# Designing a minibinder against a DUF1508 domain-containing protein

The target is a DUF1508 domain-containing protein from an unclassified Chryseobacterium.

Target sequence: MNNNYNIVITETPSGYYNFILKNDKSSLLFSENYTSRSGCNNGAESLKINAKKISNYTSLKNQTKYFFIVKAANGQILAQSKKYESESKLRNEIEKIILIFENNISIINE

Starting binder sequence: MSKNTIDFILSIITDNLLAAYKELGSIEAAVREVVLDFFAEVGGGGQYSDEEIVKLFLERFKEYLKEQ

Predicted starting complex, target first:
């Protein structure tokens, strides 16, 4: 139930903004860069809504690793996941992440 | 399509682009194969023609390769 995950907005060294779904031990979802904090916050709010629906998840594979993306209703790619070693591990992580979003989750500006 | 979005998509598919480039010997052929397949699978490129998509990602992937 409680994994202490939050959506954390940070500023990059280059002056862009992005958000990461993370706790003290793991980072699970990574956004694109945004030119403004407000744009990044809007993307994070969209992730809170859209990550609750498994239909917004698309499973993908690069050469040897499995991962997924989460899309907004308009088709925008909101985040990509970390990489996983197997399809079954990927499926289990998607289920876990949906549960994380079904609980209260905070957007934290650093 | 913004530069940040192009870079994000590139970060998603870079390993596949590099493998295709190694196999095909052509940057454009790799971009055409991998990037068009990505949008076909994922969606989101519908307001662009295939040639517009190839041109956008070809230019940026060439820059990526120079930075290596």
């Amino acid at each position: 139930m409680n994994n202490n995950y939050n959506i954390v907005i940070t500023e990059t060294p280059s002056g862009y903004y992005n958000f990461i779904l993370k706790n003290d031990k793991s980072s699970l979802l990574f956004s694109e860069n945004y030119t403004s904090r407000s744009g990044c916050n809007n993307g994070a709010e969209s992730l809170k809504i859209n990550a609750k629906k498994i239909s917004n998840y698309t499973s993908l594979k690069n050469q040897t690793k499995y991962f997924f993306i989460v899309k907004a209703a308009n088709g925008q790619i909101l985040a990509q996941s970390k990489k996983y070693e197997s399809e079954s591990k990927l499926r289990n992580e998607i289920e876990k992440i949906i549960l994380i979003f079904e609980n209260n989750i905070s957007i934290i500006n650093e | 399509m913004s530069k940040n979005t192009i870079d994000f998509i590139l970060s998603i598919i870079t390993d596949n682009l590099l493998a295709a480039y190694k196999e095909l010997g052509s940057i454009e052929a790799a971009v055409r194969e991998v990037v068009l397949d990505f949008f076909a699978e994922v969606g989101g490129g519908g307001q662009y023609s295939d040639e517009e998509i190839v041109k956008l990602f070809l230019e940026r992937f060439k820059e990526y390769l120079k930075e290596q």

All structures and binding outcomes described here are computed predictions, and none comes from a laboratory measurement.

## Contacts along the two binder helices

Binder F8, in helix 1, rests against target F30, S31, E32, I77, A79 and Q80. What happens when F8K replaces its ring with a flexible, positively charged chain?

Result: Predicted binding is greatly reduced, and the mutant cannot be placed reliably on the target. Lysine probably fills the ring's space poorly and brings a charge among nonpolar groups. The starting design remains the parent sequence, the best so far, which only an improved mutant replaces.

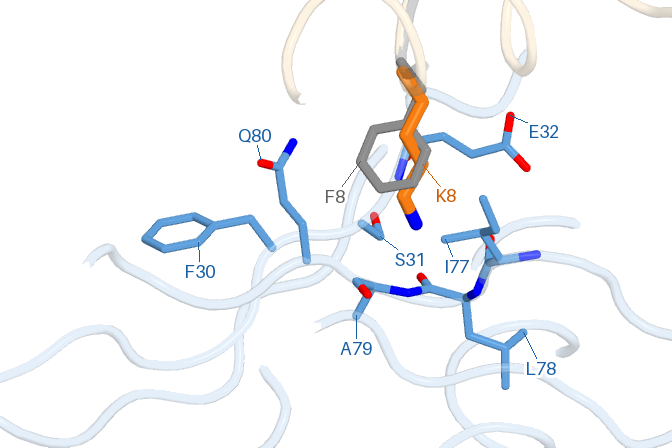
F8K laid onto the parent's pose, with the old side chain gray, the new one orange, and target residues including F30, I77 and Q80 blue. These views use one predicted model apiece and draw its polar contacts as dashes; the text follows the consensus of the predictions, so the two can differ.

In helix 2, binder E41 lies against target L60. What does E41M do by offering that leucine a nonpolar neighbor?

Result: Predicted binding is essentially unchanged, and the mutation is not kept. M41 still touches target L60, but binder V42 no longer does, so any gain may be offset next door.

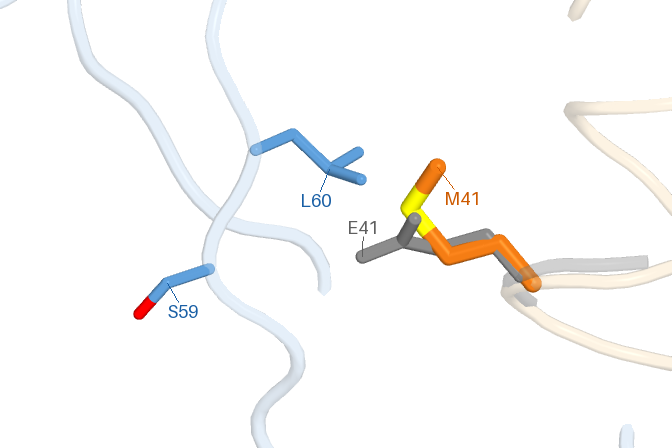
E41M beside target S59 and L60.

Binder N16, in helix 1, touches target N62 and hydrogen bonds to both the backbone and side chain of target Q63. How does N16Q, the same amide on a longer stem, compare?

Result: The mutant is expected to be a weaker binder. Q16 trades those contacts for a hydrogen bond to the backbone of target K61. The extra carbon seems to carry the amide out of register with its former partners.

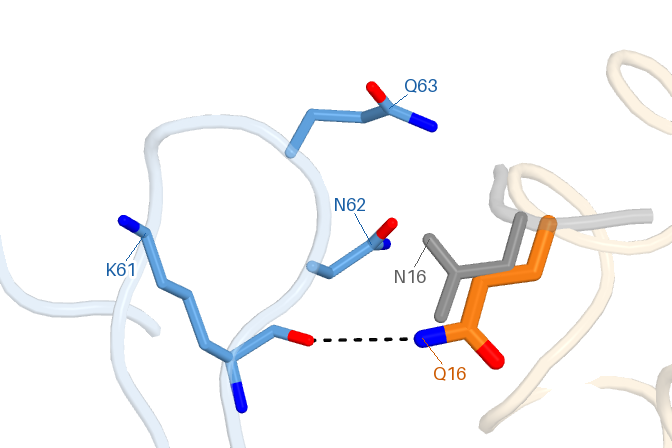
N16Q with target K61, N62 and Q63.

A turn further along, binder A19 also meets target Q63. What follows when A19T adds a branch and a hydroxyl?

Result: The modelled interface deteriorates. T19 hydrogen bonds to target Q63, but binder N16 loses its bonds to that residue, and binder V42 loses touch with target L60. The new bond apparently displaces more useful ones.

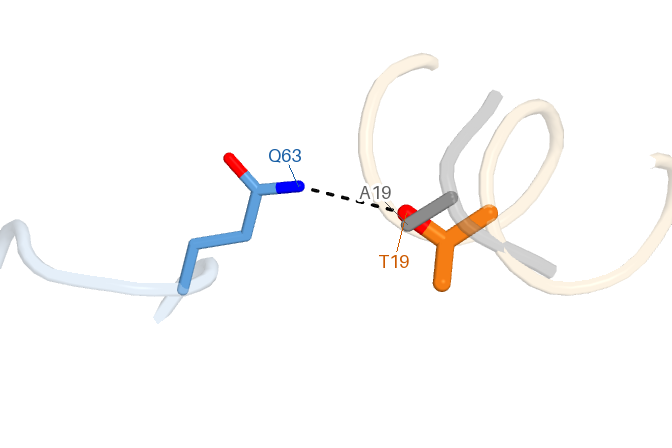
A19T next to target Q63.

Binder V42, in helix 2, nestles among target L60, I69 and I77, while its backbone hydrogen bonds to target K71. What is the effect of V42D, which puts an acid near that lysine?

Result: V42D is computed to be strongly unfavorable. The backbone bond survives, but the nonpolar contacts vanish, probably because aspartate is costly to strip of water. Binder I12 gains target I77, while binder E41 loses target L60 and binder N16 loses its bond to the target Q63 backbone.

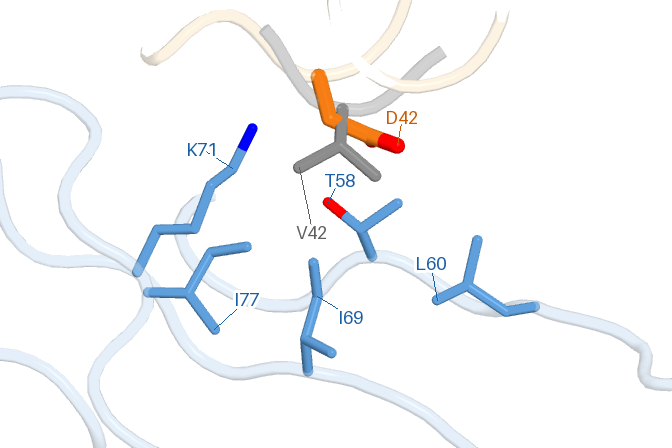
V42D among target T58, L60, I69, K71 and I77.

Back in helix 1, binder D15 leans on target N62 and hydrogen bonds to it. How does D15R, longer and opposite in charge, fare?

Result: The mutation is predicted to diminish binding. R15 stays against target N62 without the hydrogen bond. That loss may explain the outcome, perhaps along with repulsion from nearby target K65.

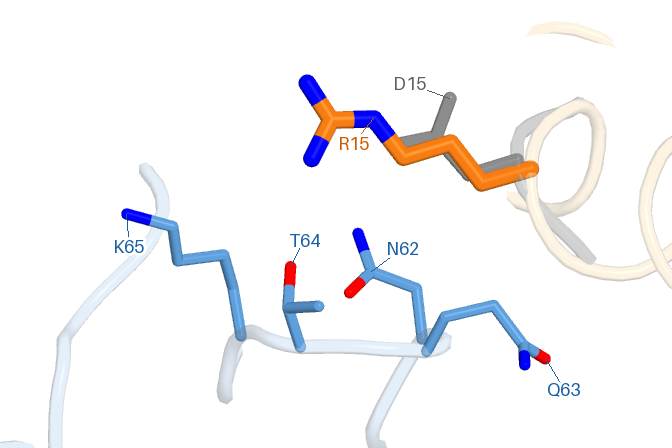
D15R with target N62, Q63, T64 and K65.

## Around target F30 and L60

The parent sequence is still the starting design, with binder F8 between target F30 to E32 and target I77, A79 and Q80. Some of these neighbors are polar, so how does the amide of F8N suit them?

Result: This mutant is expected to be a much weaker binder, and no dependable bound arrangement emerges. Asparagine is probably too small and polar to cover the surface beneath the ring.

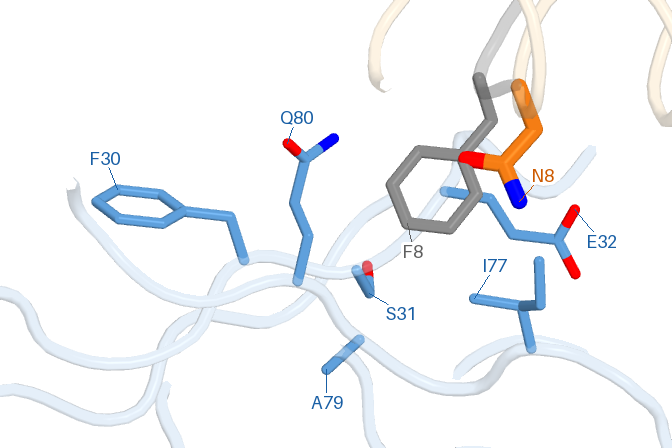
F8N with target F30, S31, E32, I77, A79 and Q80.

F8I keeps the position hydrophobic. What happens when a branched side chain takes the ring's place against target F30, I77 and A79?

Result: Predicted binding is sharply reduced, and the binder's placement becomes uncertain. Hydrophobicity alone appears insufficient, since isoleucine branches close to the backbone and lacks the ring's reach and flat face.

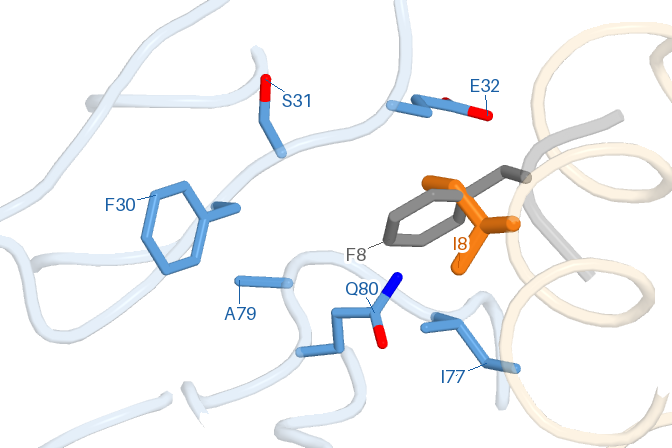
F8I with target residues including F30, I77 and A79.

Binder E41 has target L60 as its steady partner. What does reversing its charge with E41K do?

Result: Predicted binding stays about the same, so the parent sequence stands. K41 only grazes target T58 and L60. Binder D15 also sits less closely against target N62, and binder N16 loses its bond to the target Q63 side chain. The contacts do not explain why these losses cost so little.

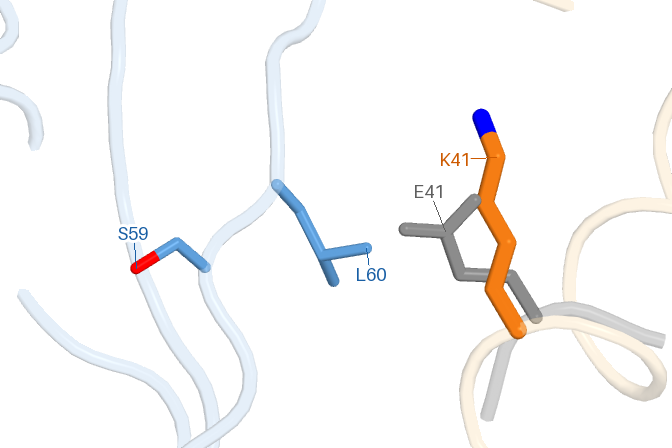
E41K beside target S59 and L60.

Leucine branches one carbon further out than isoleucine. How does F8L do in the space that binder F8 occupies between target F30 and Q80?

Result: F8L is computed to be highly unfavorable, leaving no trustworthy model of the complex. Moving the branch does not help, which suggests that the site depends on the breadth and flatness of the ring.

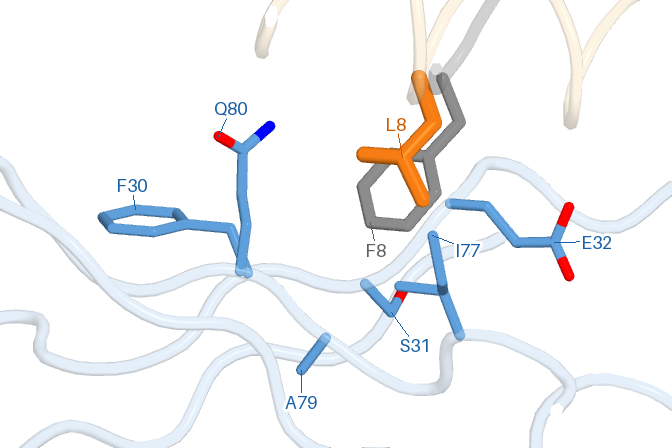
F8L with target residues including F30, E32 and Q80.

## The surface near target I77 and the end of helix 1

Binder F38, in helix 2, rests on target I77. What comes of F38M, which is also nonpolar but more flexible?

Result: The modelled interface deteriorates. M38 makes no lasting contact with the target. The rigid ring presumably holds nonpolar surface against target I77 more steadily than a slender chain can.

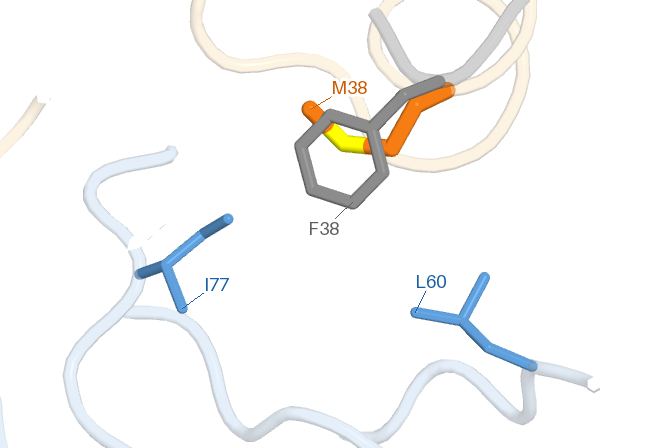
F38M near target L60 and I77.

Binder E23, toward the end of helix 1, has no persistent partner on the target. Does the charge reversal E23K matter?

Result: The mutation is computed to be roughly neutral and is not carried forward. K23 also stays clear of the target, so its charge is probably too remote to count.

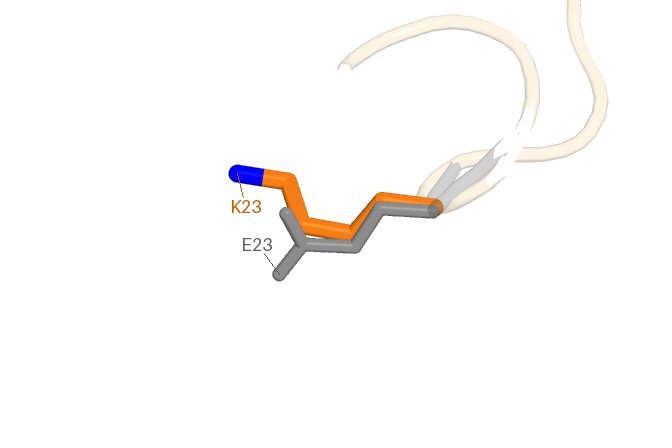
E23K, with no target residue near enough to be drawn.

F38Y keeps the binder ring that touches target I77 and adds a hydroxyl at its tip. What does that addition do?

Result: It is predicted to diminish binding greatly. Y38 still touches target I77, so the contacts do not account for the drop. One possibility is that the hydroxyl is crowded or lacks a hydrogen-bond partner in nonpolar surroundings.

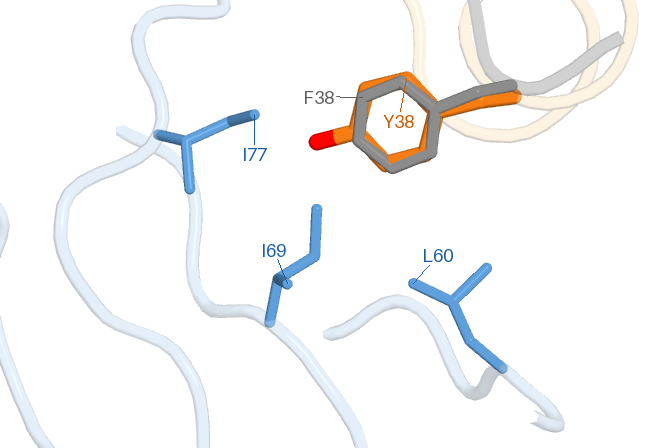
F38Y with target L60, I69 and I77.

## Helix 1 and the target loops

Binder N16 lies against target N62 and bonds to target Q63. What happens when N16G removes the side chain altogether?

Result: Predicted binding is reduced. G16 has no stable contact with the target, and binder D15 no longer nestles against target N62. Glycine may also loosen the helix, but together with N16Q this suggests that an amide at asparagine's length is what counts.

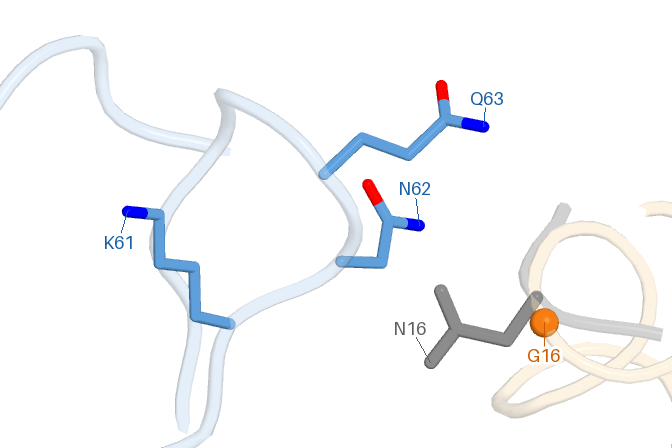
N16G with target K61, N62 and Q63.

F8H puts a smaller, polar aromatic ring where binder F8 meets target F30, I77 and their neighbors. How does one ring compare with the other?

Result: The mutant is expected to be a far weaker binder. H8 touches target S31, E32 and A79 and hydrogen bonds to target Q80, but loses target F30 and I77. The new bond apparently cannot repay the missing hydrophobic contacts.

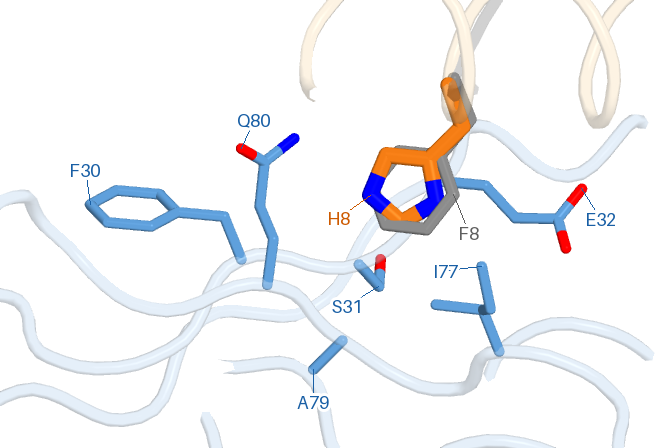
F8H among target F30, S31, E32, I77, A79 and Q80.

Near the start of helix 1, binder N4 touches target Y16 and N33 and hydrogen bonds to the latter's backbone. What does the nonpolar replacement N4I bring?

Result: N4I is computed to be unfavorable. I4 keeps both neighbors, but its side chain cannot form the hydrogen bond, which is the likely cost. Farther away, binder E41 loses contact with target L60.

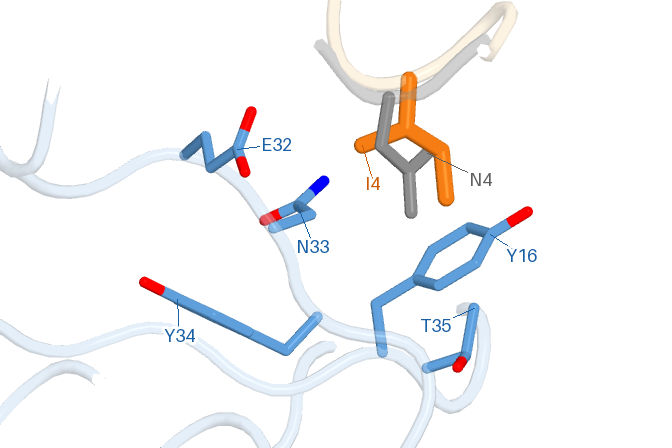
N4I with target Y16, E32, N33, Y34 and T35.

The residues around binder F8 include the acidic target E32 as well as target F30 and I77. How does F8R, with its flat, positively charged tip, fare?

Result: Predicted binding is reduced, though less severely than with the other replacements of F8. The binder adopts a different pose, in which R8 touches target L99 and forms a salt bridge with target E102. The milder loss probably reflects this alternative arrangement, and is no evidence that arginine suits the original site.

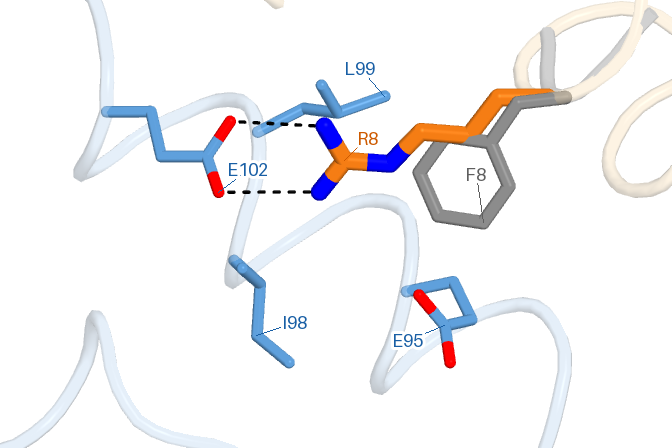
F8R with the parent binder laid onto the mutant's pose, showing target E95, I98, L99 and E102.

## The middle of helix 1

The parent sequence still carries no mutations, and its T14 makes no regular contact with the target. What does T14L change?

Result: The mutation is predicted to boost binding, and this mutant becomes the parent sequence. L14 does not engage the target either, but binder N16 gains a hydrogen bond to the backbone of target K61. The effect is presumably indirect: leucine favors a helix more than threonine does and may steady this stretch of the binder.

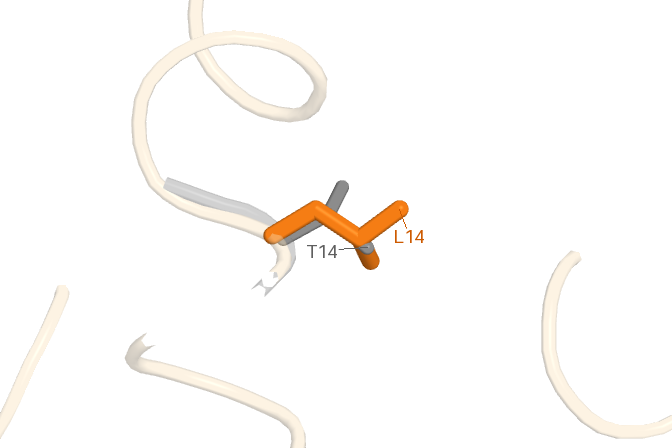
T14L, with no target residue close enough to be shown.

Binder I12 sits against target F67 and Q80. With T14L in place, what happens when I12M substitutes a longer, unbranched side chain?

Result: The modelled interface improves, and I12M is kept. M12 retains both partners, reaches target I69 and I77, and hydrogen bonds through its backbone to target N62. The backbones of binder D15 and N16 now bond to that residue too, while D15 gives up its side-chain bond there and gains contact with target Q63. Methionine probably fills the nonpolar surface more completely and lets the helix settle closer.

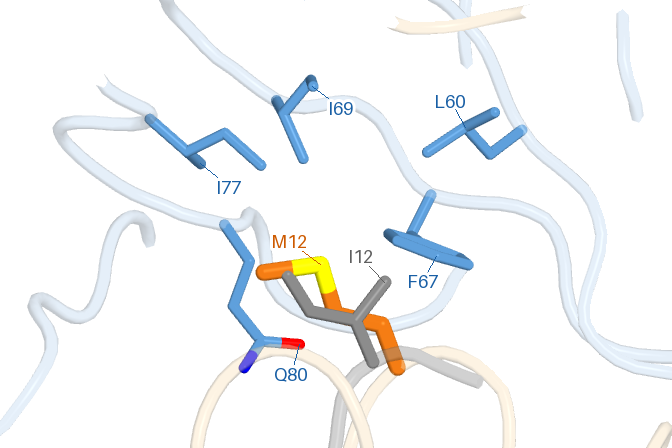
I12M with target L60, F67, I69, I77 and Q80.

## The interface as a whole

The best design overall is T14L/I12M, which is expected to be a much stronger binder than the starting design.

Final binder sequence: MSKNTIDFILSMILDNLLAAYKELGSIEAAVREVVLDFFAEVGGGGQYSDEEIVKLFLERFKEYLKEQ

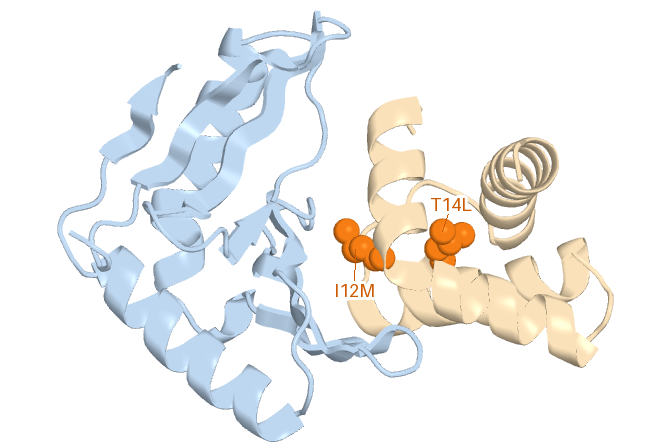
The whole final complex, with the target pale blue, the binder pale orange and the T14L/I12M side chains as orange spheres.

The predictions favor a hydrophobic center built from binder positions 8, 12, 38 and 42, all of which meet target I77 in the final model. Phenylalanine is preferred at position 8 over every alternative tried, whether aliphatic, polar or charged. Position 12 benefits from methionine's reach, position 38 favors phenylalanine over methionine and especially tyrosine, and position 42 suits nonpolar valine far better than aspartate.

Around this center, the models favor short polar side chains. Binder N4 bonds to the backbone of target N33, binder N16 engages target K61 to Q63, and binder D15 forms a salt bridge with target K65 in the final complex. A small alanine at binder position 19 appears to leave the bonds of N16 undisturbed. Binder T5 and S11 bond to target E32 and Q80 respectively, although no mutant tests their importance.

Away from direct contact, leucine is favored over threonine at binder position 14, while positions 23 and 41 tolerate the replacements tried without predicted gain. The predictions argue against putting charges or polar groups into the hydrophobic center, lengthening or removing the short polar side chains around it, and adding a hydrogen bond at the expense of existing ones.